# A Designed Minibinder on a DUF5659 Domain-Containing Protein

The target is a DUF5659 domain-containing protein from Candidatus Paceibacterota, possibly one domain of a longer chain. The binder is a helical minibinder of 92 residues.

Target sequence: MRQESSYFTTYDLNLSCTLHTLGFSIEKIERRGNRGLFFFKESSELLAQVDSYFKEQITLKPQAFTNSLKAIKNRLYSSWEDRG

Starting binder sequence: NKLSDDEKLDKAVDILQDFQREIYKRGPAPSGKPEVPVEELKSVLKALGEAVKDSSKAAKEVMEKSILEFSKNIKTDLSEEEIIEIFKKAAQ

In silico complex, binder last:
């Protein structure tokens, strides 16, 4: 039996950082050219926050967001220096 | 050459990211996933194909995977097979 994918995926770094700051785990990041495709386990809770994000209804503490951004950028770009 | 493929992929990713933003601003359908009308999806698939048209086979395959992952996050009347066919035709 083939297992269906249950990921929400996005290239949007700010959306991904927002979701990470709200407590959602980034399951993996795949390099697609010079960009990272972020994979989150799909859930109704995650999809509700994605909707709220694009409707500009999310507020975050600034340092919590910038800590997520720093951690994600380190994860995303540290290994890419060795390519090509 | 690597830079040319990477630039084409970056432009294609910008197109897909912009499209995701547009459809999510409309709000969710009852299914919890944005509904994407067939003609809008066809239009973006053609634009994605055109963006990678002169790239390597490997770069086209990267975009194909991205399109398949994106398609799982929307509700549409196009099958995955039709989605890939439209993209591949435009990417020839």
């Amino acid at each position: 039996m083939r297992q269906e994918s249950s990921y929400f995926t996005t290239y949007d770094l700010n959306l991904s950082c927002t979701l990470h700051t709200l407590g959602f785990s980034i399951e993996k990041i795949e390099r697609r050219g010079n960009r990272g495709l972020f994979f989150f386990k799909e859930s109704s809770e995650l999809l509700a926050q994605v909707d709220s994000y694009f409707k500009e209804q999310i507020t975050l503490k600034p340092q919590a967001f910038t800590n997520s951004l720093k951690a994600i950028k380190n994860r995303l770009y540290s290994s890419w220096e060795d390519r090509g | 050459n690597k830079l040319s493929d990477d630039e084409k992929l970056d432009k294609a990713v910008d197109i897909l990211q912009d499209f995701q933003r547009e459809i999510y601003k409309r709000g969710p359908a009852p299914s919890g996933k944005p509904e994407v009308p067939v003609e809008e999806l066809k239009s973006v698939l053609k634009a994605l194909g055109e963006a990678v048209k002169d790239s390597s086979k490997a770069a086209k395959e990267v975009m194909e995977k991205s399109i398949l992952e994106f398609s799982k996050n929307i509700k549409t009347d196009l099958s995955e097979e039709e989605i890939i066919e439209i993209f591949k035709k435009a990417a020839q």

The binding site combines target strands, carrying Tyr7 to Thr10, Arg31, Arg32, Arg35 and Phe39, with a helical patch that includes Leu47, Val50, Asp51 and Phe54. Loop residues Tyr11, Asp12, Gly33, Asn34 and Glu42 complete it. The surface is therefore part greasy, part strongly positive, with exposed strand backbone between.

The starting binder meets it with two helices and a loop. On helix 1, Asp14 forms a salt bridge with target Arg35, Gln20 hydrogen-bonds to Thr9 and Thr10, and Tyr24 lies against Phe8, Val50 and Phe54. On helix 3, Ser66 and Asn73 supply further hydrogen bonds.

The structures and the rankings below are all computed; nobody measured binding. Each trial is compared with the reference, the best-ranked design so far, and a mutation is carried forward only if it ranks higher.

## 1. Trial 1: Gly27Asp

Gly27Asp, in the loop after helix 1, ranked lower than the starting design, which remained the reference. Gly27 had only grazed the target's Asp51 and Lys55, and Asp27 found no lasting contact of its own. Elsewhere, binder Asn73 lost its hydrogen bond to the backbone of Tyr7. A plausible reason is that a negative charge gains little near the target's own Asp51.

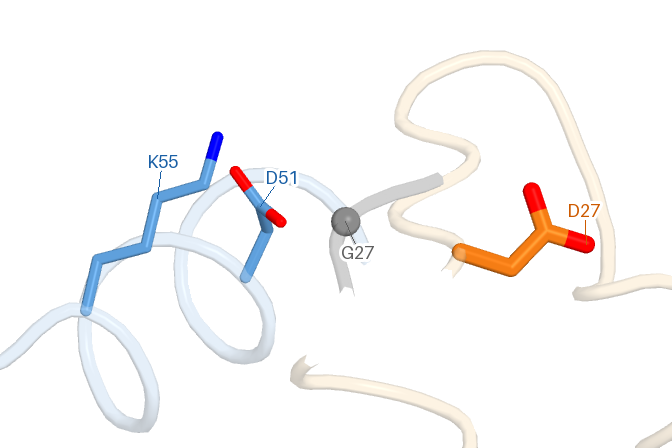
Close-up of Gly27Asp with target residues Asp51 and Lys55; the old side chain is gray, the new one orange and the target's residues blue. The close-ups each come from a single predicted structure, whose polar contacts are dashed; the discussion ignores those that don't recur across predictions.

## 2. Trial 2: Asn73Tyr

Asn73Tyr, on helix 3, sent computed binding down sharply, and the reference was unchanged. Asn73 had hydrogen-bonded to Thr9 and to the backbone of Tyr7 and Thr9, while touching Phe8. Tyr73 bonded to the backbone of Tyr7 and Phe8 and leaned on Tyr7, Phe8 and Glu42, but the links to Thr9 were gone. Gln20 also lost its bonds to Thr9 and Thr10, and Lys33 its salt bridge with Glu42; a new one between binder Asp6 and target Arg31 did not make up for this. The larger ring probably fits less well where a small amide had served.

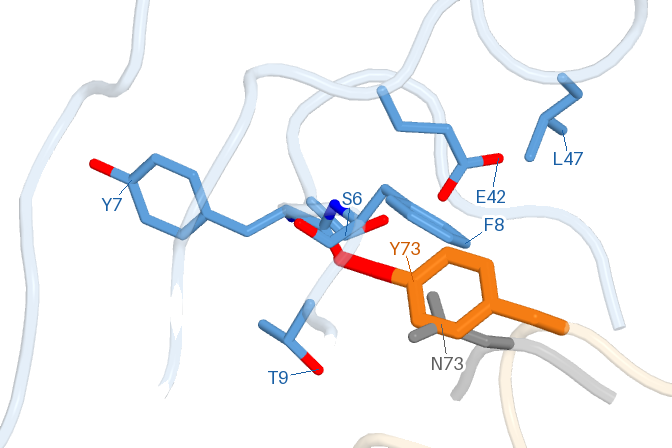
Close-up of Asn73Tyr with target residues Ser6, Tyr7, Phe8, Thr9, Glu42 and Leu47.

## 3. Trial 3: Ser66Ala

With Ser66Ala, on helix 3, the design ranked far lower, so the reference stayed. Ser66 had hydrogen-bonded to the target's Tyr11 and Arg32 and rested against Tyr11. For the alanine variant, the model could not settle on a reliable binding arrangement. Alanine is nearly the same size but has no hydroxyl, so the likeliest loss is those hydrogen bonds.

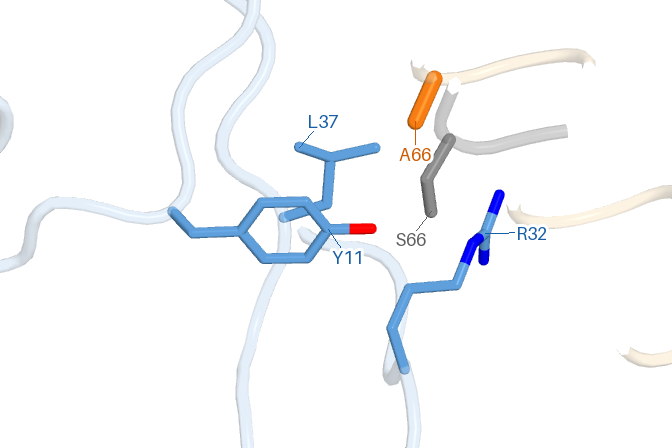
Close-up of Ser66Ala with target residues Tyr11, Arg32 and Leu37.

## 4. Trial 4: Tyr24Gln

Tyr24Gln, near the end of helix 1, was also far worse in the ranking and was not kept. Tyr24 had lain against Phe8, Val50 and Phe54, a mostly greasy and aromatic part of the target. With Gln24 the predicted complex was no longer trustworthy, so its contacts cannot be read. Glutamine is polar and has no ring, which probably suits this patch poorly.

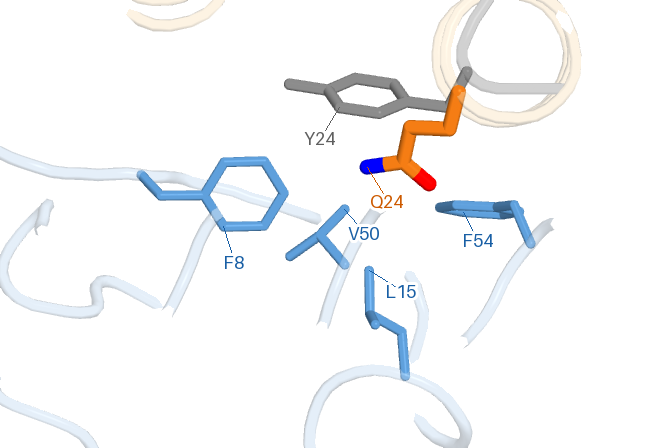
Close-up of Tyr24Gln, laid onto the earlier design's pose, with target residues Phe8, Leu15, Val50 and Phe54.

## 5. Trial 5: Arg21Pro

Arg21Pro, within helix 1, lowered the ranking, and the starting design remained the reference. Both Arg21 and Pro21 touched the target's Phe54, so that contact does not explain the drop. Around it, Gln20 lost its hydrogen bond to the Thr9 backbone and Asn73 its bond to the Tyr7 backbone, while Tyr24 reached Asp51 and Asp6 reached Gly33. Proline fits badly inside a helix, and a disturbed helix 1 is a reasonable inference.

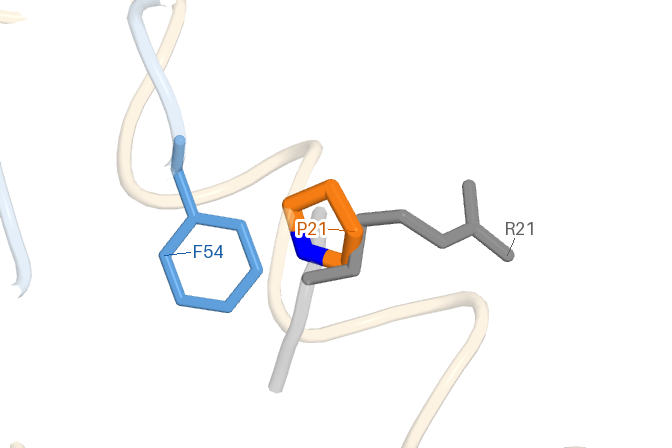
Close-up of Arg21Pro with target residue Phe54.

## 6. Trial 6: Lys65Glu

Computed binding fell steeply with Lys65Glu, on helix 3, and the mutation was dropped. Lys65 had paired with the target's Glu30 while sitting close to the like-charged Arg32. Glu65 formed a salt bridge with Arg32 instead, but the whole predicted pose shifted. Asp14 lost its salt bridge with Arg35, and Asp10 exchanged its bond to Asn34 for a salt bridge with Arg35. Reversing the charge gave up the pairing with Glu30, and the new pair apparently did not repay the rearrangement.

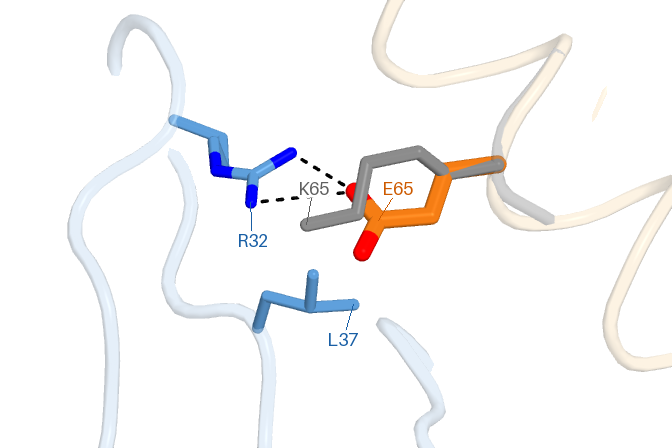
Close-up of Lys65Glu, with the old binder laid onto the new pose, and target residues Arg32 and Leu37.

## 7. Trial 7: Gln20Ser

Gln20Ser, in the middle of helix 1, ranked far below the reference, which did not change. Gln20 had hydrogen-bonded to Thr10 and to the backbone of Thr9; Ser20 made no stable contact with the target. Asn73 lost its bond to the Tyr7 backbone as well, though Asp10 gained a salt bridge with Arg35. Serine is also polar but much shorter, so reach is the probable shortfall.

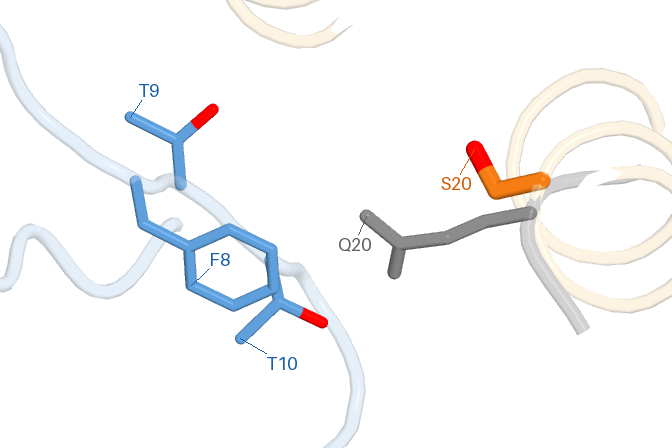
Close-up of Gln20Ser with target residues Phe8, Thr9 and Thr10.

## 8. Trial 8: Asn73Phe

Asn73Phe, a second change at this helix 3 position, ranked lower and left the reference as it was. Phe73 spread over the target's Tyr7, Phe8, Glu42 and Leu47, but every hydrogen bond made by Asn73 vanished. Gln20 lost its bond to the Thr9 backbone too, while Asp10 and Glu69 gained salt bridges with Arg35 and Arg32. The extra greasy contact seems not to have paid for the lost polar ones.

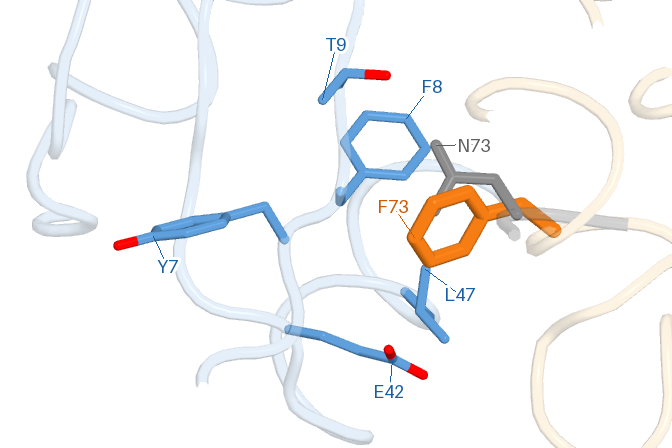
Close-up of Asn73Phe with target residues Tyr7, Phe8, Thr9, Glu42 and Leu47.

## 9. Trial 9: Arg26Lys

Arg26Lys, at the end of helix 1, made no real difference to the ranking, so the reference stood. Neither Arg26 nor Lys26 held a steady contact with the target, and both carry a positive charge, which fits a neutral result. Some contacts did move elsewhere: Gln20 exchanged its bond to the Thr9 backbone for contact with Phe54, and the backbone of Tyr24 bonded to Lys55.

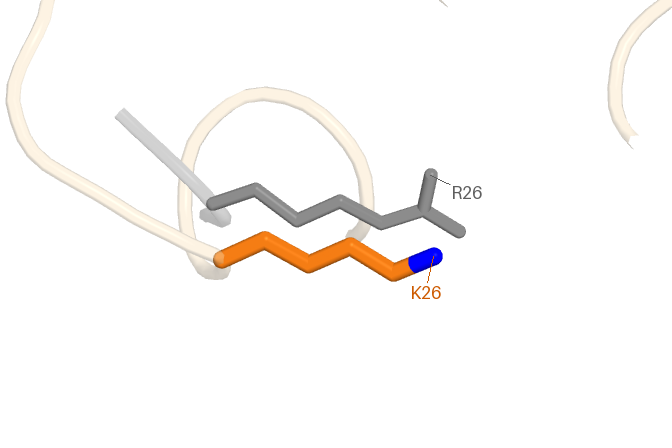
Close-up of Arg26Lys, with no target residue close enough to be drawn.

## 10. Trial 10: Val62Ala

Val62Ala, on helix 3, ranked higher and became the new reference. Val62 had rested its side chain against the target's Arg32. With Ala62, the binder's backbone at this position hydrogen-bonded to Arg32 instead, while Pro28 lost its firm contact with Asp51. The smaller side chain may simply suit this spot better.

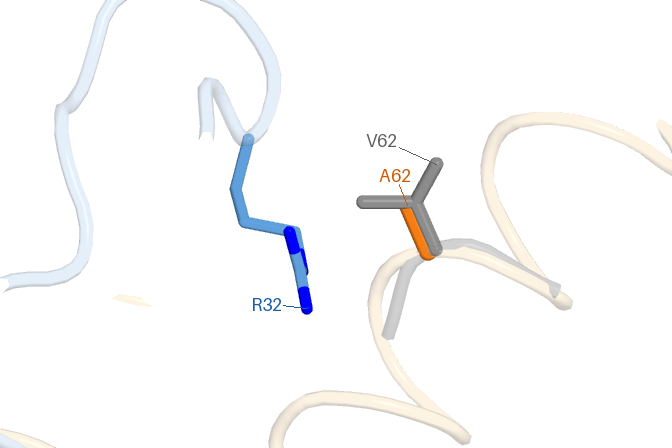
Close-up of Val62Ala with target residue Arg32.

## 11. Trial 11: Ala62Lys

Ala62Lys, made at the position just changed, took the predicted ranking down, and Ala62 was retained. The backbone hydrogen bond to Arg32 survived, and Asp6 and Leu9 even gained contact with Gly33, so lost contacts do not account for the result. A likely cost is the long, positively charged lysine placed near the positively charged Arg32.

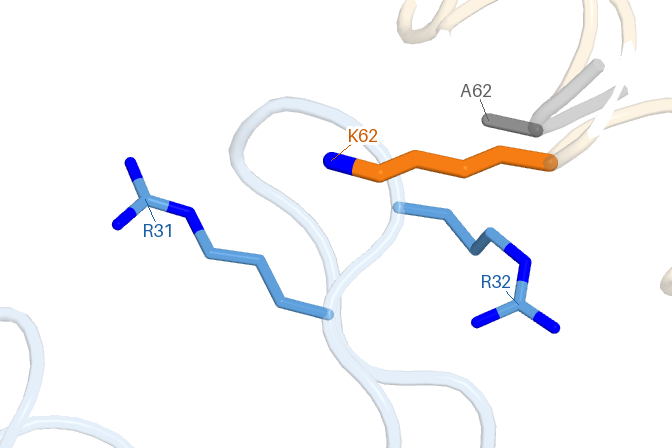
Close-up of Ala62Lys with target residues Arg31 and Arg32.

## 12. Trial 12: Pro28Val

Pro28Val, in the loop after helix 1, improved the ranking and joined Val62Ala in the reference. In that reference Pro28 had only skimmed the target's Asp51 and Lys55, whereas Val28 settled against Asp51. Arg21 lost a salt bridge with Asp12 at the same time. A greasy side chain beside an aspartate is no obvious gain, so the contacts leave the improvement largely unexplained.

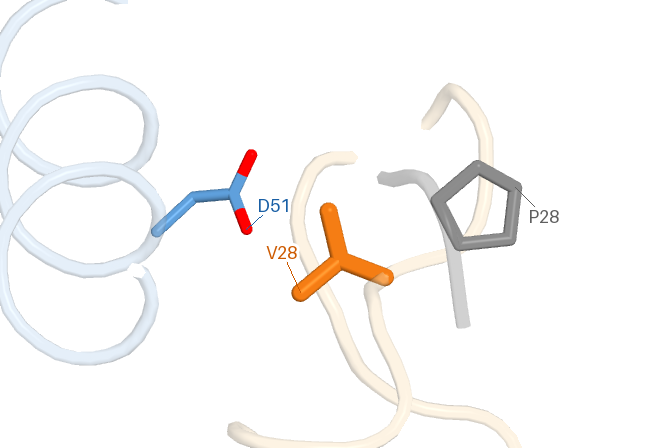
Close-up of Pro28Val, with the old binder laid onto the new pose, and target residue Asp51.

## 13. Trial 13: Lys72Arg

Lys72Arg, on helix 3, left the ranking essentially level, and Lys72 was kept. Both side chains touched the target's Ser5, and no other contact changed. The swap preserves the positive charge and much of the length, which agrees with the flat outcome.

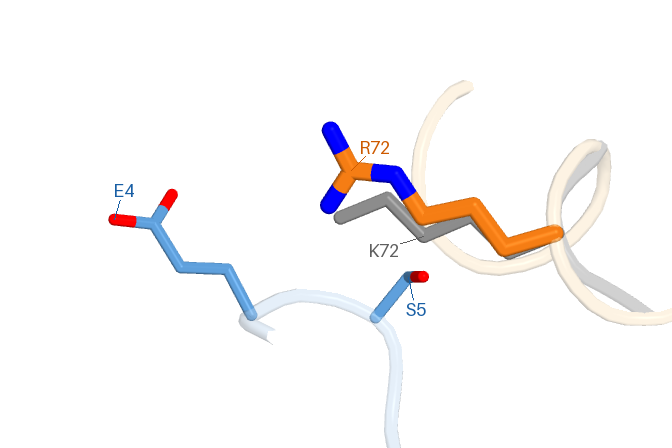
Close-up of Lys72Arg with target residues Glu4 and Ser5.

## 14. Trial 14: Val28Tyr

Val28Tyr, in the same loop as before, ranked below the reference, so Val28 stayed. Tyr28 made more contacts than valine: it touched Leu47 as well as Asp51 and hydrogen-bonded to the Leu47 backbone. Arg21 also recovered its salt bridge with Asp12. Since the listed contacts grew, they do not explain the decline; the bulk of tyrosine is one possible cause.

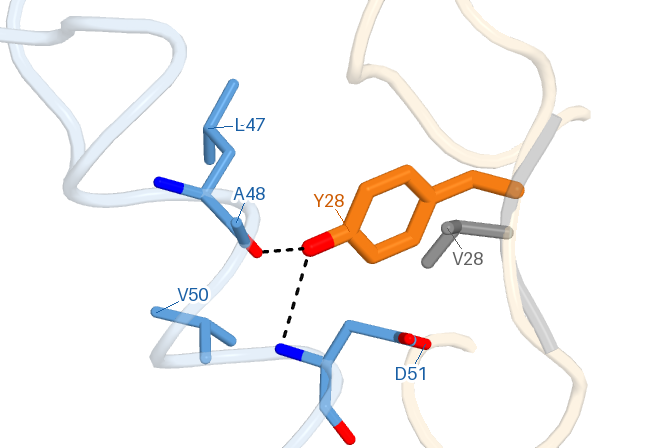
Close-up of Val28Tyr with target residues Leu47, Ala48, Val50 and Asp51.

## 15. Trial 15: Leu9Glu

Leu9Glu, near the start of helix 1, came out about even with the reference, and leucine was kept. Leu9 had touched the target's Gly33. Glu9 touched both Arg32 and Gly33 and hydrogen-bonded to the Gly33 backbone, while Leu16 gained contact with Tyr11. A negative charge is reasonable beside Arg32, yet the added contacts brought no predicted benefit.

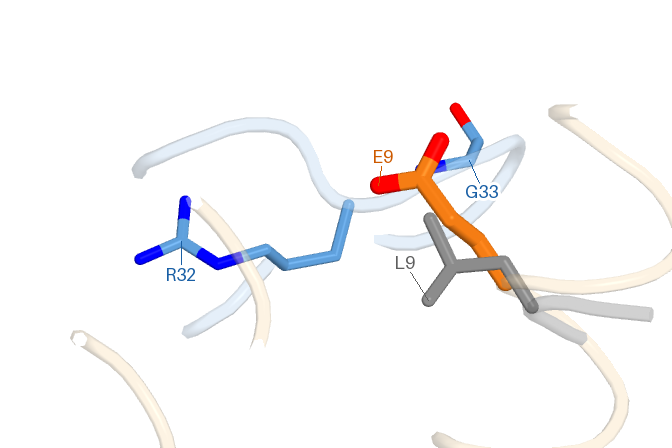
Close-up of Leu9Glu with target residues Arg32 and Gly33.

## 16. Trial 16: Arg21His

Arg21His, on helix 1, was a near tie, and the reference kept Arg21. Histidine held the contact with the target's Phe54, and binder Lys25 came to touch Phe54 too. An aromatic histidine can plausibly sit beside a phenylalanine about as well as arginine does.

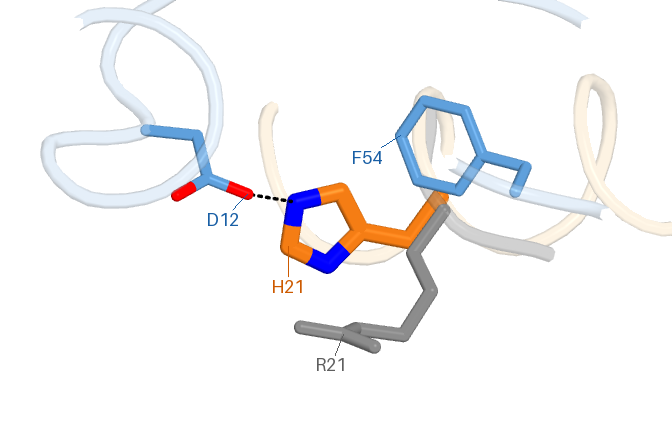
Close-up of Arg21His with target residues Asp12 and Phe54.

## 17. Trial 17: Asn73Phe

Asn73Phe, now tested alongside Val62Ala and Pro28Val, ranked far lower, and the reference held. Phe73 again covered Tyr7, Phe8, Glu42 and Leu47 without any of asparagine's hydrogen bonds. Gln20 lost its bond to the Thr9 backbone and Lys33 its salt bridge with Glu42, despite new salt bridges from Arg21 to Asp12 and from Glu69 to Arg32. As before, the missing polar contacts are the likely problem.

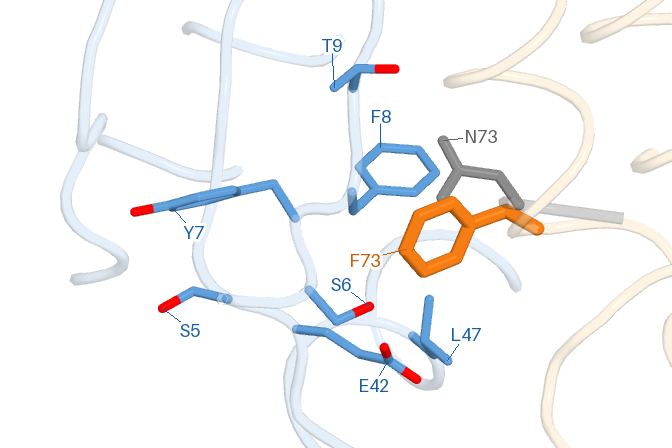
Close-up of Asn73Phe in the later reference, with target residues Ser5, Ser6, Tyr7, Phe8, Thr9, Glu42 and Leu47.

## 18. Trial 18: Val13Gly

Val13Gly, on helix 1, moved computed binding up and was carried forward with the two earlier changes. Val13 had rested against the target's Tyr11 and Arg35; Gly13 hardly met either. In return, binder Leu16 gained contact with Tyr11. Removing the side chain may have made room for that, but the contacts offer only a partial explanation.

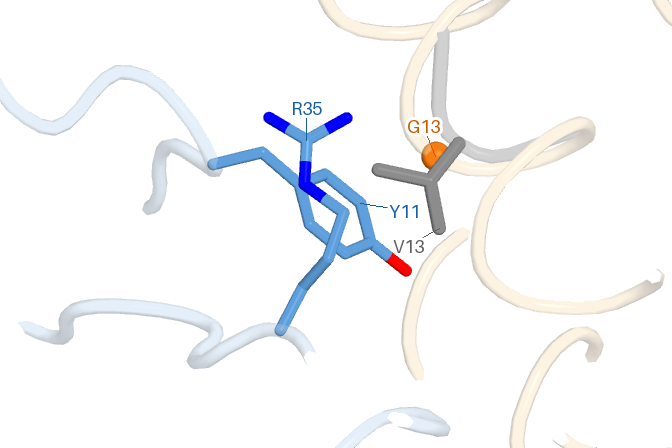
Close-up of Val13Gly with target residues Tyr11 and Arg35.

## 19. Trial 19: Gln17Asp

Gln17Asp, one turn further along helix 1, ranked level with the reference, which kept glutamine. Gln17 had touched Tyr11 and Asp12 and hydrogen-bonded to Arg35. Asp17 turned that bond into a salt bridge but brought its negative charge close to the target's Asp12. The attraction and the repulsion may roughly cancel.

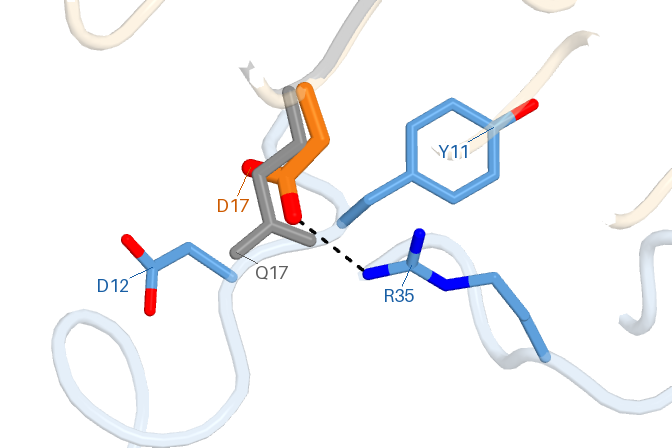
Close-up of Gln17Asp with target residues Tyr11, Asp12 and Arg35.

## The final design

The best-ranked design carries Val13Gly/Pro28Val/Val62Ala and ranked far higher than the starting binder. Its interface is predicted with confidence and retains the original contacts of Asp14, Gln20, Tyr24, Ser66 and Asn73.

Final binder sequence: NKLSDDEKLDKAGDILQDFQREIYKRGVAPSGKPEVPVEELKSVLKALGEAVKDSSKAAKEAMEKSILEFSKNIKTDLSEEEIIEIFKKAAQ

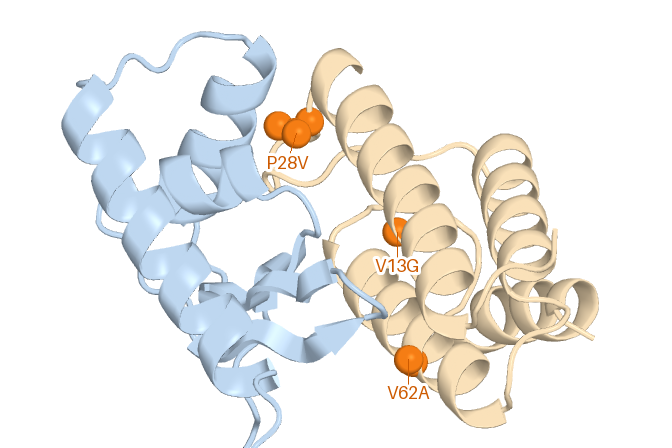
The whole final complex, with the target pale blue, the binder pale orange and the side chains that differ from the start shown as orange spheres.

## What this target wants from a binder

The predictions favor a polar framework around one aromatic anchor. Tyr24 fills the anchor role against Phe8, Val50 and Phe54, and polar glutamine was a poor substitute. Gln20 and Asn73 serve the strand around Tyr7, Thr9 and Thr10. Position 20 appears to need glutamine's reach, and position 73 a compact amide, since both aromatic rings tried there ranked lower. Ser66 needs its hydroxyl for Tyr11 and Arg32.

Charge matters around the target's arginines. Acidic residues such as Asp14 suit Arg35, but a negative charge is not welcome everywhere: Lys65 near Glu30 should stay positive, and Asp27 near Asp51 did not help. Close to Arg32, position 62 favors small alanine over valine or lysine.

Position 28 favors valine over proline or tyrosine, and position 13 glycine over valine, though the reasons for both remain uncertain. Position 21 tolerates arginine or histidine but not proline. Positions 9, 17, 26 and 72 accepted the single swaps tried, so they look like freer ground. Above all, the predictions advise against trading well-placed hydrogen bonds for greasy bulk, and against judging a mutation by its number of contacts alone.